Interviewer: How does a nanobody grip a surface where greasy side chains lie among lysines and glutamates? It has to cover the former while leaving the charges with partners or water. Our target is a thioesterase from Pseudomonadota.

Target sequence: MKFSLPQKKVFLHSSNITVNWGDMDALGHVNNTMYFRYMETARVNWLNSLGIKLGENNQSFIIVNAFCEFLAPLTYPQTLEIKTFISKMGNTSIDISHDLEIEDQDQKPNLIANGFVTCVWFDFKENKSASLPTVLTDLFRNLK

Starting nanobody, numbered sequentially along the chain: EVQLVESGGGLVQAGGSLRLSCVASGITVSTSQLAWYRQPPGNERDWVATIEKKSIAYADSVKGRFTVSRDNAKNTLYLQMNSLEPEDTATYYCWDQKNLIWGQGTLVTVSS

Designer: Every structure and binding effect here is inferred by computation rather than observed. The site spans strands and a helical stretch. On the strands, binder W47, T50 and A57 gather around target F11, while binder S55 and I56 hydrogen-bond to target E81 and K83. Binder Y37, W95, L100 and W102 meet the helix around target N142 and L143.

Interviewer: Does T50V+L100F weaken or strengthen the predicted grip?

Designer: It weakens it sharply. Binder T50 in CDR2 rests on target F11, and binder L100 in CDR3 on target N142. The candidate has no reliable pose, so its contacts cannot tell us which substitution is responsible.

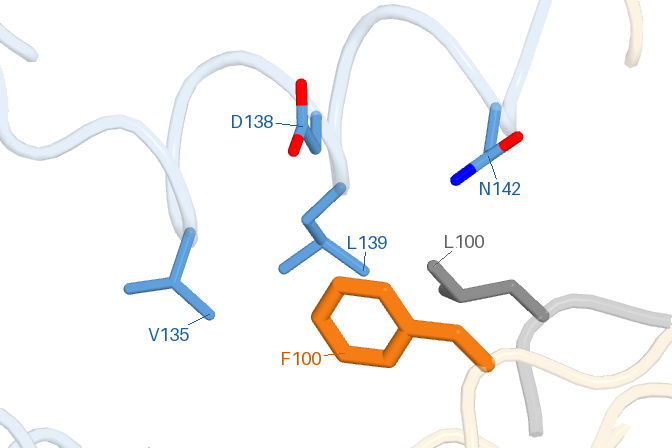
L100F beside target L139 and N142, with the old side chain gray, the new one orange and target residues blue. Dashes in these pictures mark polar contacts in a single prediction; the text follows the consensus of the predictions, so the two can differ.

Interviewer: Any binding benefit from T50V alone?

Designer: None, it is a predicted liability. Valine still lies against target F11, and binder Q33 and S55 even gain contacts with target F11 and S14, respectively. The contacts don't explain the loss. Valine replaces threonine's hydroxyl with a methyl, so that hydroxyl may matter.

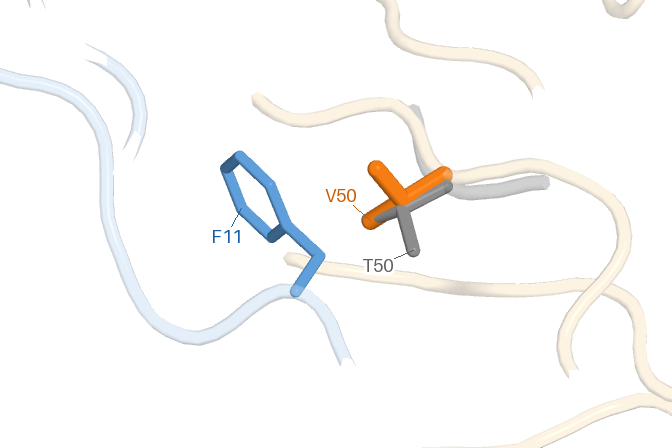
T50V with target F11.

Interviewer: Is modelled binding increased, decreased or unchanged with I56V+A57L?

Designer: Greatly decreased. In CDR2, binder I56 bonds through its backbone to target K83, and binder A57 touches target F11. No dependable complex emerges. Leucine might crowd the alanine's space, but the substitutions are not separated.

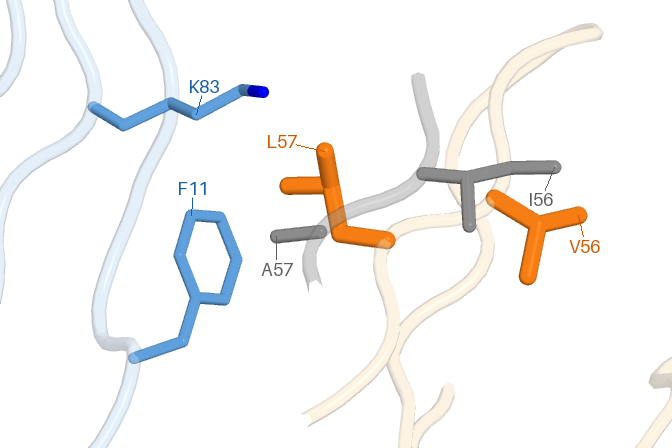
I56V+A57L with target F11 and K83.

Interviewer: Would I56N be preferred over the starting design?

Designer: Yes, it is predicted to bind better and becomes the current lead. The backbone bond to target K83 persists, binder E52 now meets target F11, and binder S55 adds a hydrogen bond to target K83. The polar asparagine may help indirectly, by settling the loop.

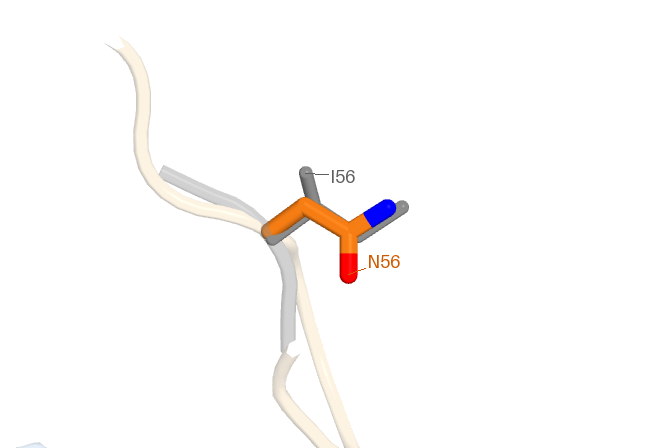
I56N, with no target residue close enough to be drawn.

Interviewer: For predicted affinity, is S55K+L100N enhancing, neutral or detrimental?

Designer: Strongly detrimental. In the current lead, binder S55 bonds to target E81 and K83, while binder L100 touches target N142 and bonds to it through the backbone. The candidate cannot be placed with confidence. Lysine could suit the glutamate yet repel K83, though the loss of leucine may matter too.

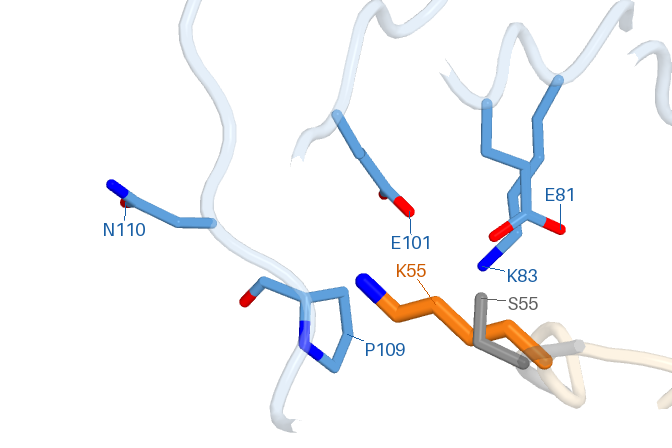
S55K overlaid on the earlier design's pose, near target E81, K83 and E101.

Interviewer: Does modelled binding survive T50L+L100M intact?

Designer: No, it weakens greatly. Binder L50 reaches target S14 as well as F11, and binder M100 leaves target N142 for V135, D138 and L139. The pose shifts: binder D46 loses its salt bridge with target K8, binder W47 leaves target V10 and F85, and binder D60 approaches the like-charged target E101. The longer side chains seem to gain local contact at the expense of the wider fit.

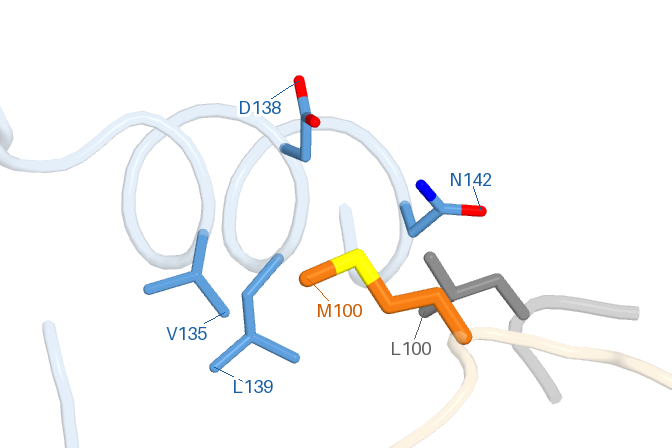
L100M with target V135, D138, L139 and N142.

Interviewer: Which way does S55Y+L100H move the predicted grip?

Designer: It becomes much weaker. Rings replace the binder serine at target E81 and K83 and the binder leucine at target N142, and no trustworthy pose results. Crowding is plausible at either position.

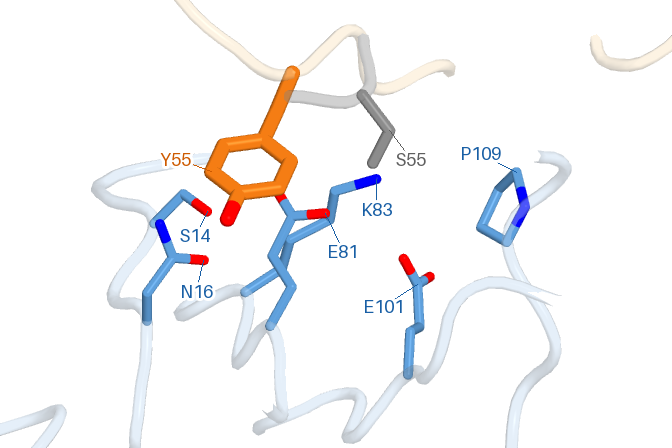
S55Y overlaid on the earlier design's pose, near target E81, K83 and E101.

Interviewer: Is there any benefit from Q33F+T50V?

Designer: No, the prediction is worse than for the current lead. Binder Q33 in CDR1 only grazes target F11 and L12, whereas phenylalanine lies against both. Binder V50 stays on target F11, but binder S55 loses its bond to target K83. T50V is unfavorable alone in the starting design, so the phenylalanine's own effect is unclear.

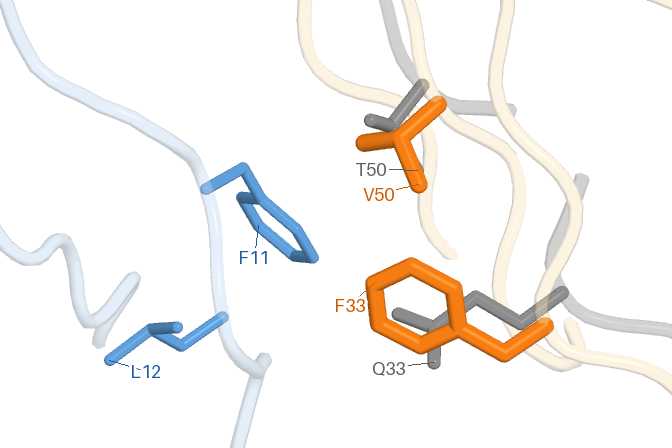
Q33F+T50V with target F11 and L12.

Interviewer: How would you classify predicted binding with S32A+W95L?

Designer: Increased, making this the current lead, with I56N retained. Binder position 32 in CDR1 has no lasting target contact either way. Binder W95 in CDR3 covers target L139 and L143 and bonds to N142, while leucine merely brushes L143. Binder W102 also loses its bond to the backbone of target N142, but binder R45 gains contact with target K144. Less bulk might let the framework settle against the helix, although S32A could contribute.

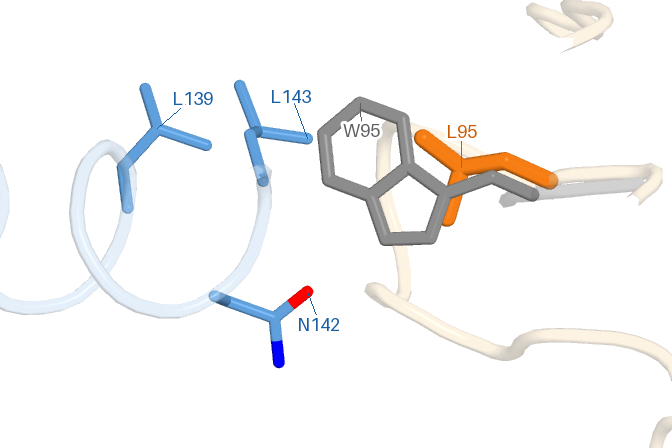
W95L with target L139, N142 and L143.

Interviewer: Would S55A be preferred over the current lead?

Designer: No, the current lead is expected to bind better. Its S55 now bonds to target E81, K83 and E101 and touches P109. Alanine has no hydroxyl and makes only glancing contact with E81 and K83. Binder K54 also leaves target E81, and the like-charged binder E52 draws near it. This charged patch seems to need a polar partner.

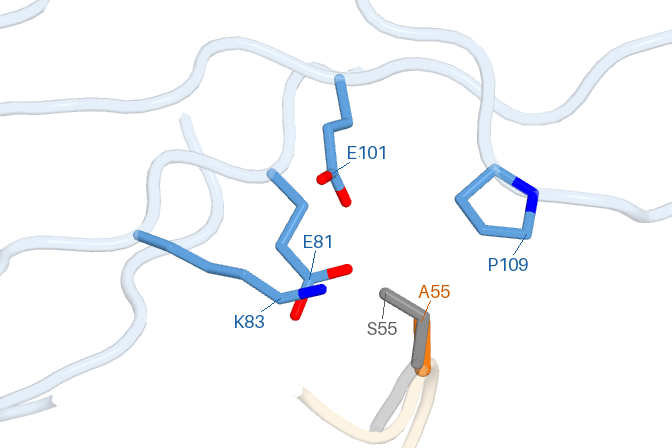
S55A with target E81, K83, E101 and P109.

Interviewer: What does S55D+A57V do to predicted affinity?

Designer: It is about neutral, so the current lead stays. Binder D55 trades serine's hydrogen bonds for a salt bridge with target K83, but sits near the negative target E101. Binder V57 keeps alanine's contacts with target F11 and K83 and adds F85. Binder K54 moves from target E81 to a salt bridge with E103. Gains and costs may cancel.

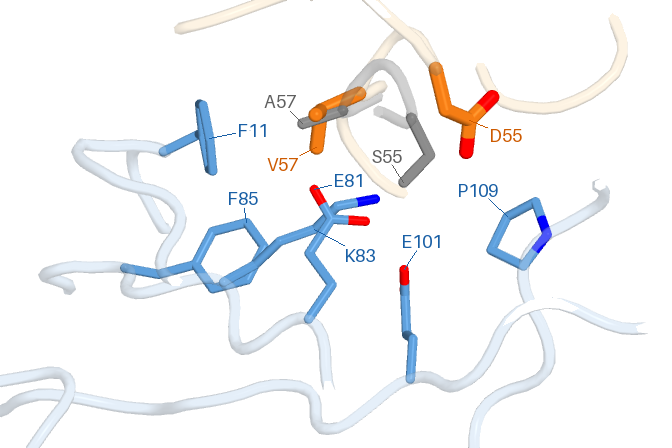
S55D+A57V with target F11, K83, F85 and E101.

Interviewer: Does binding come through S55N intact?

Designer: No, it is predicted to weaken greatly. Asparagine keeps the bond to target E81 and adds one to E103, but loses those to K83 and E101, and binder K54 leaves target E81. Polarity alone appears insufficient. Asparagine may miss serine's geometry while lacking aspartate's attraction to K83, though that doesn't explain why the drop is so large.

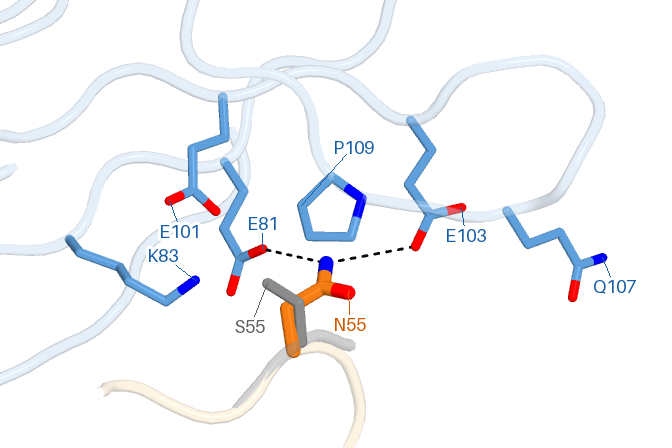
S55N with target E81, K83, E101 and E103.

Interviewer: Does T50S+N56I loosen or tighten the modelled grip?

Designer: Neither, it is essentially unchanged, and the current lead stands. Binder S50 still touches target F11, and the restored I56 keeps the backbone bond to target K83. Binder E52, K54 and S55 lose contacts with target F11, E81 and K83, respectively. Tolerance of serine fits a useful hydroxyl at position 50, but either substitution could mask the other.

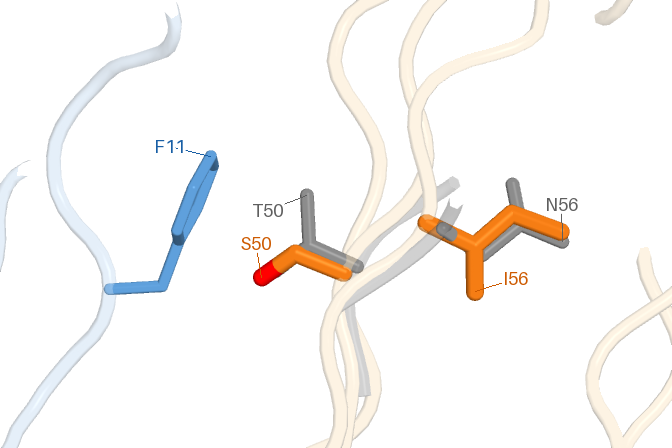
T50S+N56I with target F11.

Interviewer: Any binding benefit from E52L+K54H?

Designer: Yes, a predicted benefit, and both CDR2 substitutions join the current lead. Binder E52 touches target F11, and leucine extends that contact to S14. Binder H54 gives up lysine's contact with target E81 and finds no consistent partner. Binder E44 gains contact with target K144, while binder S55 loses target K83 and P109, and binder L100 loses target N142. Leucine plausibly suits an aromatic ring better than glutamate does, but the pair shares the credit.

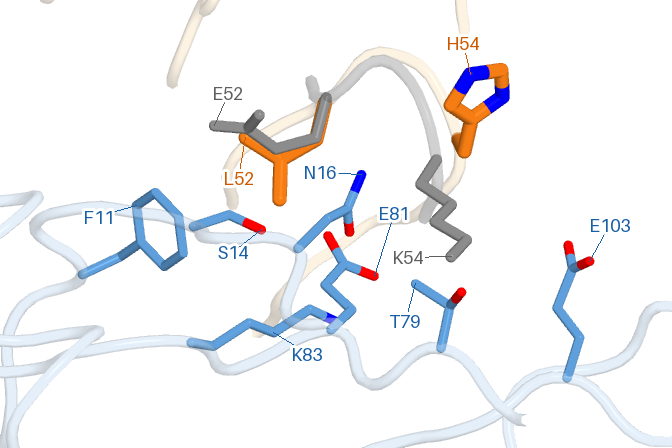
E52L+K54H with target F11, S14 and E81.

Interviewer: Is computed binding increased, decreased or unchanged with Q33Y+L52E?

Designer: Greatly decreased. Binder Y33 turns glutamine's slight contact into packing against target F11 and a bond to the backbone of L12. Binder E52 stays on target F11 and replaces leucine's packing on target S14 with a bond to its backbone. However, binder E44 loses a salt bridge with target K144. The restored charge or the added ring could be responsible, and the new hydrogen bonds do not compensate.

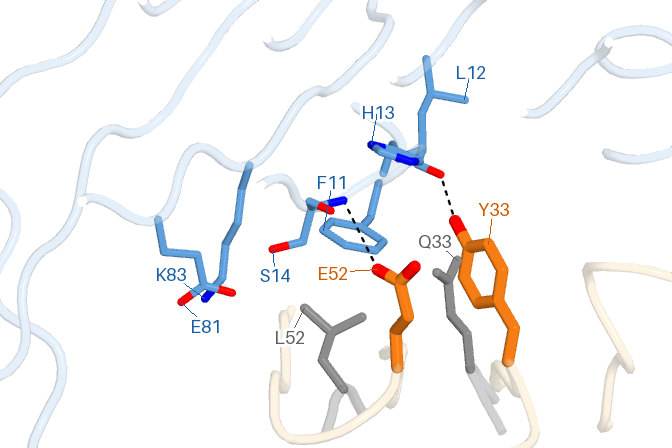
Q33Y+L52E with target F11, L12 and S14.

Interviewer: Which design comes out best?

Designer: The one carrying S32A+E52L+K54H+I56N+W95L. It has a confidently modelled interface and is predicted to bind far better than the start.

Final sequence: EVQLVESGGGLVQAGGSLRLSCVASGITVSTAQLAWYRQPPGNERDWVATILKHSNAYADSVKGRFTVSRDNAKNTLYLQMNSLEPEDTATYYCLDQKNLIWGQGTLVTVSS

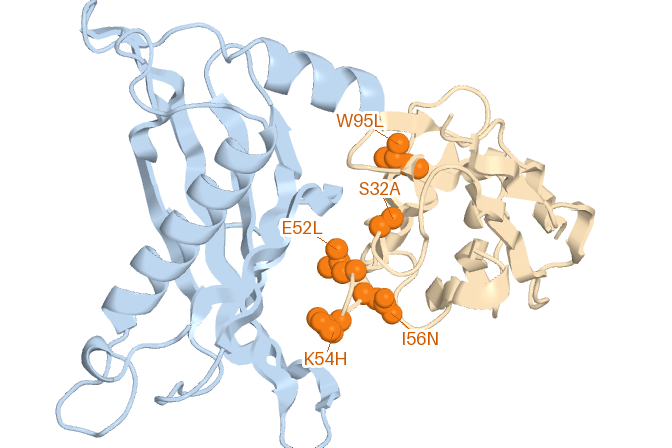
The final complex, with the target pale blue, the binder pale orange and side chains that differ from the start as orange spheres.

Interviewer: What does this target want from a binder?

Designer: The predictions favor covering target F11 with binder W47, T50, A57 and L52, keeping position 50 small and hydroxyl-bearing. They favor serine at binder position 55, facing target E81, and asparagine at 56, whose backbone holds target K83. Along the helix, binder Y37 and W102 cover target L143, binder L100 meets target L139, and binder R45 and W102 bond to target N142. Binder D46 and E44 supply acidic partners for target K8 and K144. Leucine at binder positions 52 and 95 is favored, though only as part of paired substitutions.

They argue against valine at binder position 50 and alanine or asparagine at 55. Rings at 33 and replacements for L100 also deserve caution, though they appear only alongside other changes. Throughout, extra contacts alone are a poor guide to better predicted binding.